# Nanobody design against a Burkholderia cepacia HicA toxin

## The starting design and its site

The target is a HicA family toxin of a type II toxin-antitoxin system in Burkholderia cepacia. All structures and binding effects here come from a model, and experiments could show something different.

Target sequence: MKTKHARTLSAIYTKPTLGGIVFADIEALVVALGGSIHEGAGSRIAFELNGTRRYLHRPHPGKEAKRYQVEDVRDWFNEMGIKP

Starting nanobody: QVQLVESGGGSVQAGGSLRLSCAASGTISSFFLVGWFRQAPGKEREGVAALIIALEITYYADSVKGRFTVSLDNAKNTVYLQMNSLKPEDTALYYCAAVSKKVSGHLLESNYAYWGQGTQVTVSA

Predicted complex (target, then binder):
């Protein structure tokens, strides 16, 4: 049985890149992996995990990550060796 | 008191495969993270792979990506390291390690609280 976090990770790795991934679910995944979310001005945030950071903006309007953000997170996870 | 016991080490020719096992004396699902580390003679111990137990999400060092796979068998209370396409540079003493608390550095050995004794892997050219 897969957890919601495991489903989110699988979704991030789906090609072609999905447009329906909820940004907050990506945030929750980073925290579940042991990482941290750092709030900046406005919609700015930073994900921190394994001594590295990735800078993003929370989507507005809407809840869904832009495809380029999903690709950026996928690349970041791949650089760290995190796989579904 | 938790104990970790590695097994499955041995000698193989380059290109061969081995599967290491890490058996826990306690319930393995109580850990946040189980990791595999290795130390070659004269080298510092380095992280190889890790598994976040509850999520079954894996983390690999660049040097082993695509060749090594970590898996969990909850029924046997055991984590495995499948090592394929072995190279002479993979020769090392391999350790299983674990930690119960959430940590950010998945391959950082200082984050791990419990350690096995190690099992030797030797890869001949």

Residues are numbered sequentially along each chain, not by an antibody scheme. The nanobody's CDR2 lies against the target's helices, with I52, L55 and I57 covering a patch that includes target H5, L9, A32 and L33. Binder T58, Y59, Y60 and K65 hydrogen-bond to the target's C-terminal backbone between N78 and K83. From CDR3, K102, S104 and H106 reach target V31, L33, G34 and N50.

Each candidate is built on the current lead and compared with it.

## Around target L33 and N50

The first substitution is I52F, at a CDR2 isoleucine that rests on target L33. The candidate is predicted to bind more tightly and becomes the current lead. F52 keeps that contact, and binder H106 now also lies against target L49. The broader ring probably covers the exposed leucine more fully.

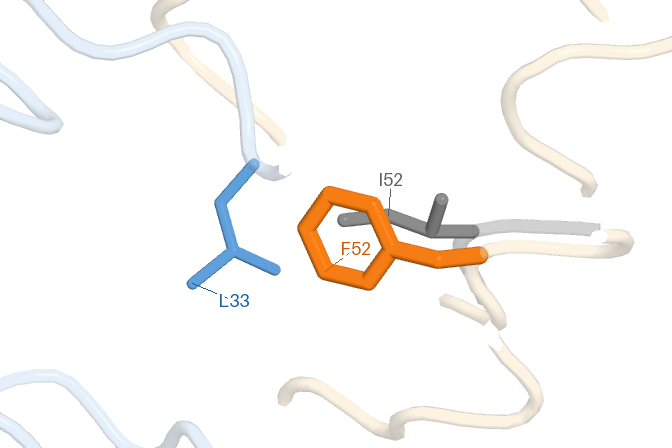
I52F beside target L33, with the old side chain in gray, the new one in orange and target residues in blue. In every panel, a dashed line is a polar contact in that particular model; the text follows the consensus of the predictions, so the two can differ.

S104F/H106S alters CDR3, where S104 hydrogen-bonds to the backbone of target N50, and H106 bonds to L33 and N50 while touching both and L49. By the model, this candidate is far less likely to bind. No reliable binding arrangement emerges. Losing the well-connected histidine is a plausible cause, but its effect cannot be separated from that of the bulky F104.

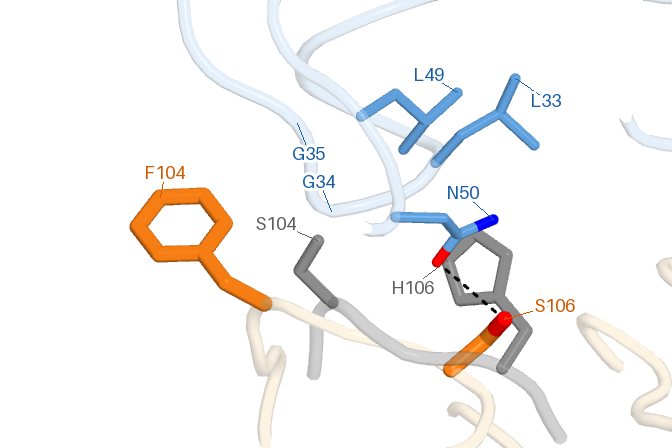
S104F/H106S with target L33, G34, L49 and N50.

F52H puts a smaller, polar ring in place of the phenylalanine on target L33. It is predicted to diminish binding sharply, and the model cannot place the nanobody with confidence. A leucine offers histidine's nitrogens no hydrogen-bond partner, which may explain the loss.

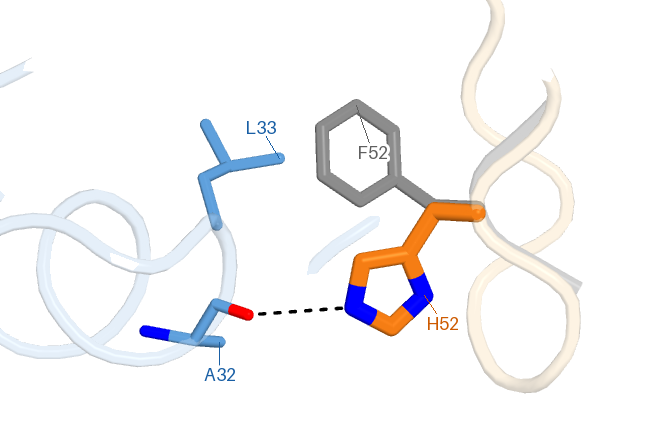
F52H near target A32 and L33.

K102E reverses the charge of a CDR3 lysine that bonds to the backbone of target V31 and leans on G34. The modelled interface deteriorates severely, leaving the docking uncertain. Lysine can donate a hydrogen bond to carbonyl oxygens at a helix end, whereas glutamate would probably be repelled by them.

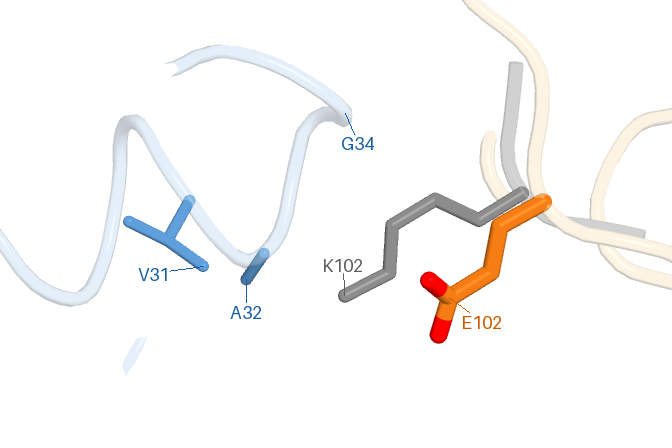
K102E laid onto the earlier design's pose, with target V31, A32 and G34.

## The C-terminal backbone

T58V removes the hydroxyl from a CDR2 threonine that makes hydrogen bonds to the backbone of target K83, including one through its own backbone. This is predicted to destabilize the complex. V58 only grazes target G81, I82 and K83, and a bond that binder Y59 makes to target N50 in the current lead also disappears. Valine seems to disturb the backbone pairing without adding useful packing.

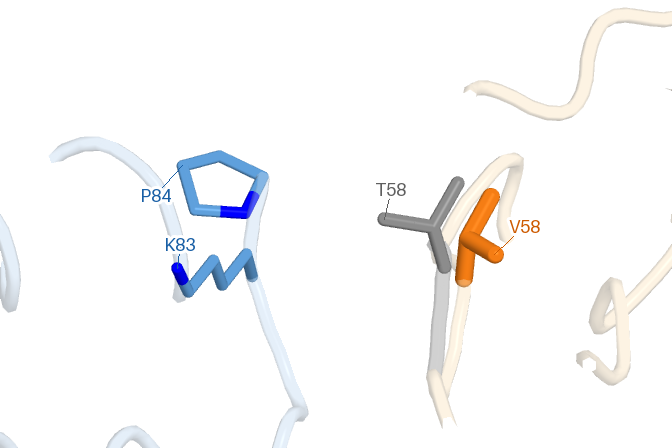
T58V next to target K83 and P84.

## The helical patch

F32M replaces a CDR1 ring in only light contact with target A32, L33 and G34. The candidate is predicted to bind much more weakly, and its position on the target is unresolved. Such slight contacts do not explain the loss; the ring may support the neighboring loops.

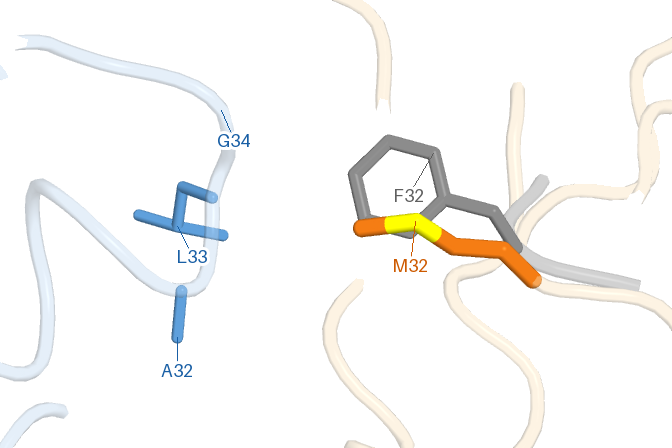
F32M with target A32, L33 and G34.

F52D/L55R puts charges where binder F52 covers target L33 and binder L55 covers H5, A32 and L33. A large drop in binding is predicted, with no dependable model of the complex. Burying charge against this mostly nonpolar surface is probably costly, though either substitution could be responsible.

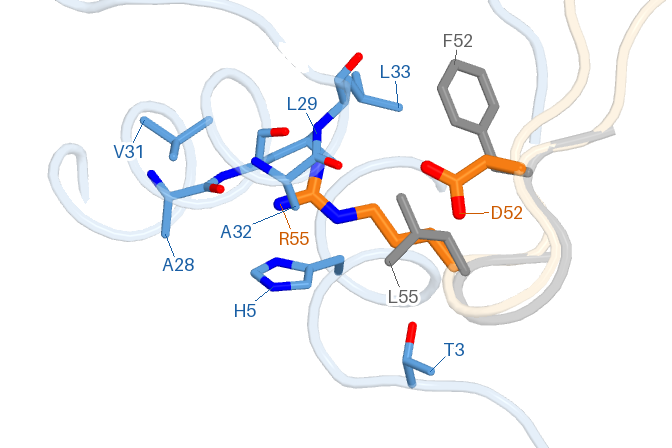
F52D/L55R laid onto the earlier design's pose, with target residues including T3, H5, A32 and L33.

A54L enlarges a CDR2 residue that just brushes target T3. Predicted binding is essentially unchanged, so the current lead stays. L54 makes the same marginal contact, which suggests that the added bulk points mostly into solvent.

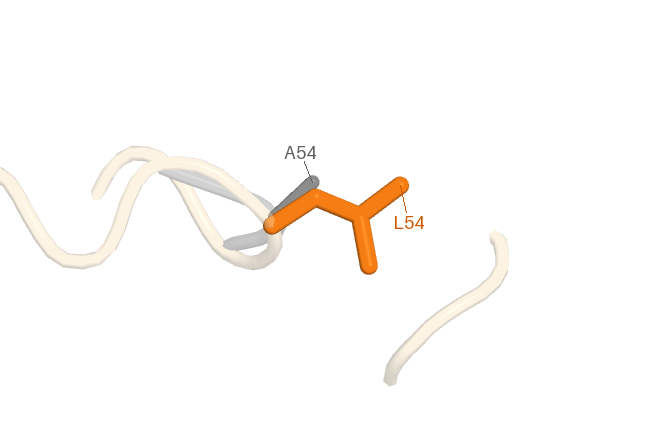
A54L, with no target residue close enough to be drawn.

F52T exchanges the ring on target L33 for a short, polar side chain. The model rates the candidate much less likely to bind and finds no convincing placement for it. Threonine presumably lacks both the reach and the nonpolar surface to cover the leucine.

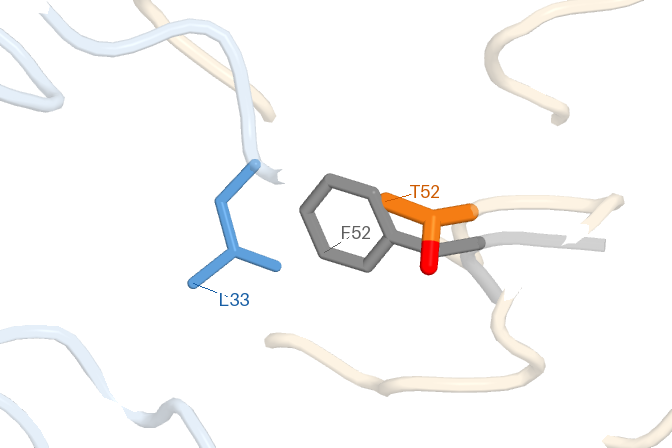
F52T beside target L33.

F52V also shortens the side chain on target L33, but keeps it nonpolar. The modelled interface deteriorates, though less than with threonine. V52 scarcely reaches target A32 and L33, while binder Y59 loses its bond to target N50 and binder H106 its contact with L49. Size therefore appears to matter here as well as hydrophobicity.

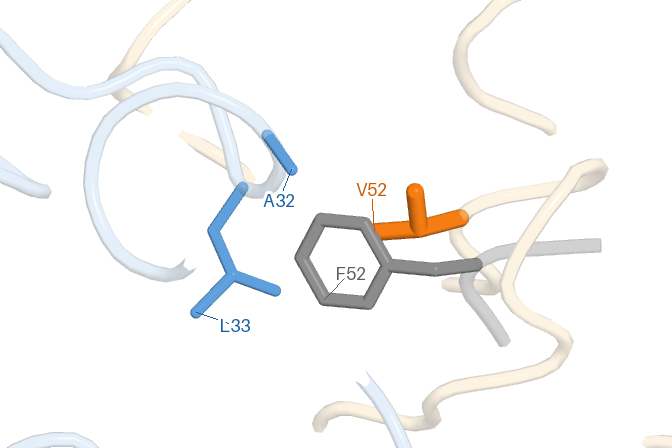
F52V near target A32 and L33.

## Between target N50 and M80

Y59H changes a CDR2 tyrosine that lies against target N50, M80, G81 and I82, bonding to N50 and to the M80 backbone. It is predicted to boost binding greatly, and the candidate becomes the current lead. H59 keeps the M80 bond and the packing on G81 and I82, but gives up N50.

The contacts alone do not account for the gain. The smaller ring may relieve crowding near target N50, with which binder S104 now pairs backbone to backbone.

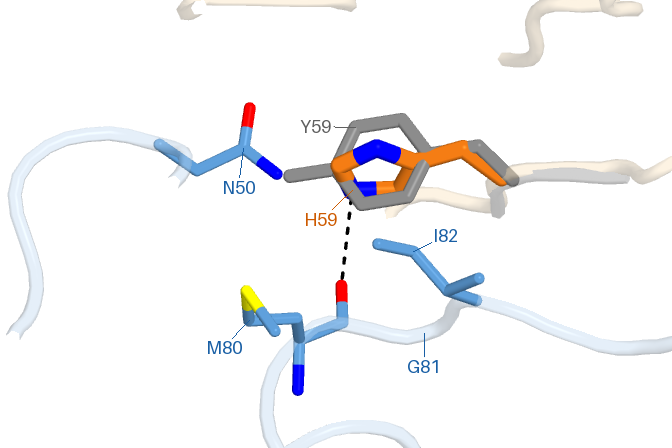
Y59H among target N50, M80, G81 and I82.

S104T adds a methyl group to that serine, whose hydrogen bonds go to the backbone of target N50. The candidate is predicted to bind more weakly. T104 bonds to the backbone of target G34 instead, suggesting that the branched side chain pushes the loop out of its pairing with N50.

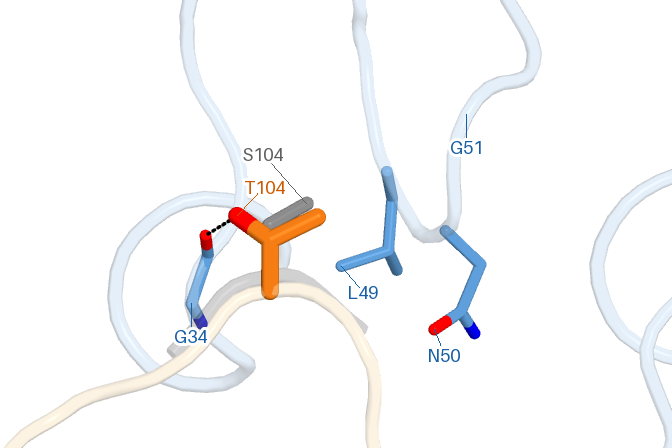
S104T with target G34, L49, N50 and G51.

L55N/H59Y swaps the leucine on target H5 and A32 for asparagine, and restores tyrosine where H59 meets target M80, G81 and I82. The pair is predicted to destabilize the complex strongly. N55 touches only target T3, Y59 presses on N50 again, and binder S104 loses its backbone pairing with N50. Undoing Y59H probably accounts for some of the loss, so the share due to N55 is unknown.

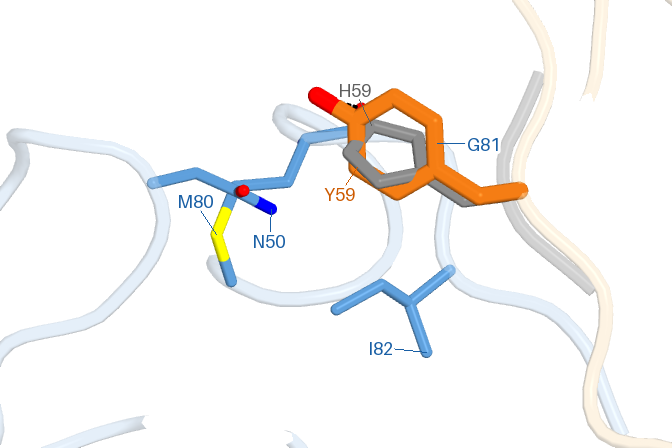
H59Y, one part of L55N/H59Y, with target N50, M80, G81 and I82.

## The helix end at target V31 to G34

K102R keeps the positive charge on the residue that bonds to the backbone of target V31. The model sees no real change in binding, and lysine is retained. R102 rests on target G34 without the V31 bond. Taken with K102E, this suggests that the charge matters more than that particular bond.

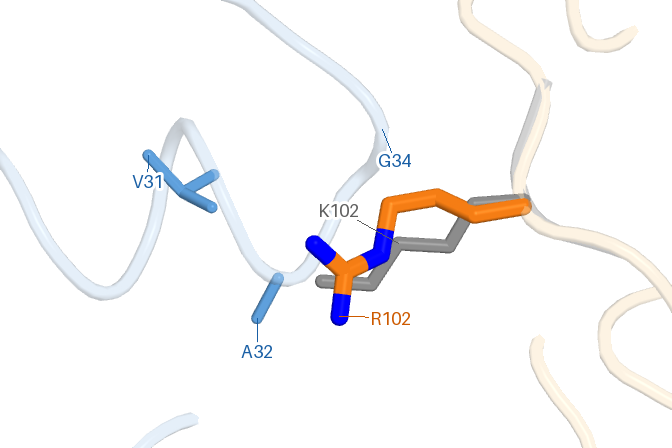
K102R near target V31, A32 and G34.

F32A strips away the CDR1 ring, which in the current lead sits against target L33. The candidate is far less likely to bind, by the model, and has no well-defined docking. Since methionine also fares badly here, the rigid ring probably helps both to enclose L33 and to brace the binder's loops.

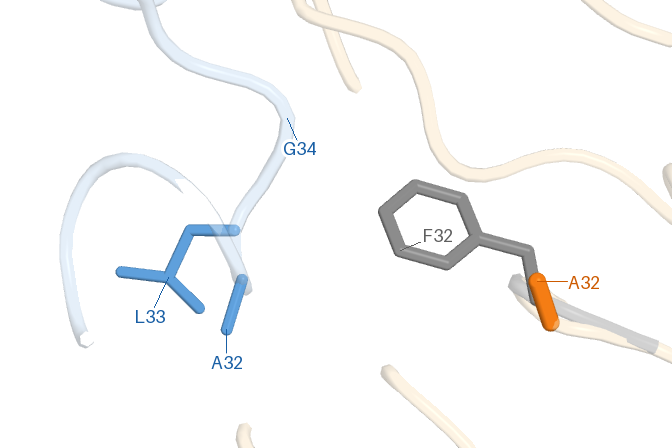
F32A laid onto the earlier design's pose, with target A32, L33 and G34.

## Target P84, G51 and L33

T58Y/G105F introduces rings at the threonine bonded to the backbone of target K83 and at a CDR3 glycine that skims target N50. The modelled interface improves, and this candidate takes over as the current lead.

Y58 keeps the backbone pairing with K83, unlike V58, and lies on target P84. F105 covers target N50 and G51, while binder S104 loses a bond to N50 but keeps its backbone pairing. Flat rings often pack well on proline and glycine, so either substitution or both could supply the gain.

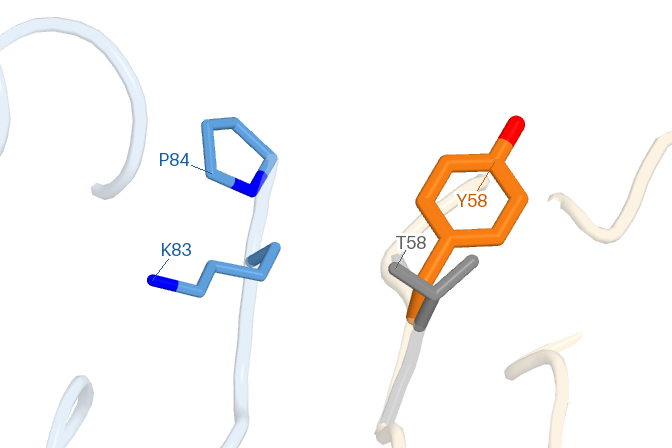
T58Y, one part of T58Y/G105F, beside target K83 and P84.

F52Y/V103T adds hydroxyl groups at the ring on target L33 and at a CDR3 valine in faint contact with target L33 and G34. Binding is predicted to be much weaker. Both new residues keep the old contacts, so these do not explain the result. A poorly satisfied hydroxyl near L33 is one possibility, but neither substitution is isolated.

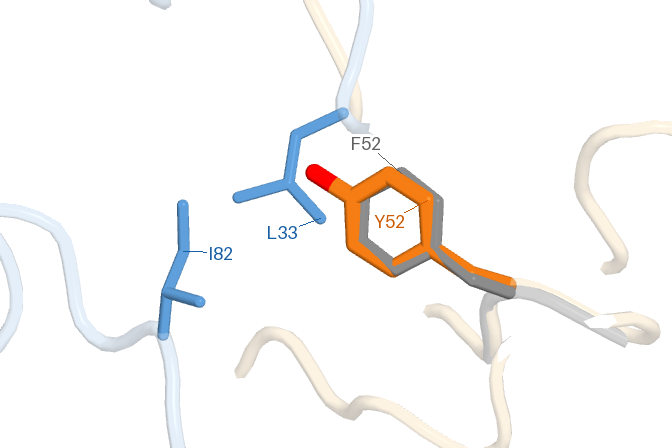
F52Y, one part of F52Y/V103T, with target L33 and I82.

## The resulting design

The best design overall carries I52F/T58Y/Y59H/G105F. It is predicted to bind much more tightly than the starting nanobody, and the model is confident about its interface.

Final nanobody: QVQLVESGGGSVQAGGSLRLSCAASGTISSFFLVGWFRQAPGKEREGVAALFIALEIYHYADSVKGRFTVSLDNAKNTVYLQMNSLKPEDTALYYCAAVSKKVSFHLLESNYAYWGQGTQVTVSA

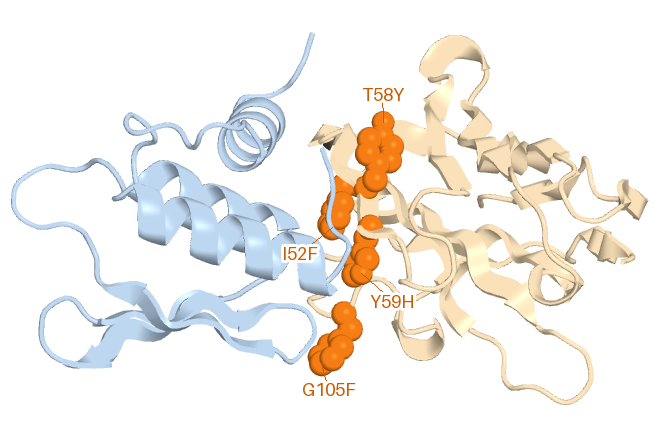
The final complex, with the target in pale blue, the binder in pale orange and side chains that differ from the start as orange spheres.

## What this target wants from a binder

The predictions favor nonpolar cover for target L33, with phenylalanine at binder positions 32 and 52. Smaller or more polar replacements fare poorly. Binder L55 and I57 extend this cover over target H5, A6, L9 and A32, although L55 is changed only in pairs and I57 is untested. Extra bulk at binder position 54 brings no predicted benefit.

Along the target's C-terminal stretch, the model favors histidine over tyrosine at binder position 59, and an intact backbone pairing at 58, which threonine and tyrosine keep and valine loses. Binder Y60 and K65, both untested, add bonds to the backbone of target G81 and N78.

In CDR3, the predictions favor a positive residue at 102 and a small serine at 104, in designs that also keep H106 against target L49 and N50. Rings at binder positions 58 and 105 are favored as a pair. The changes to avoid are a negative charge at 102, branching at 104 and polar side chains over target L33.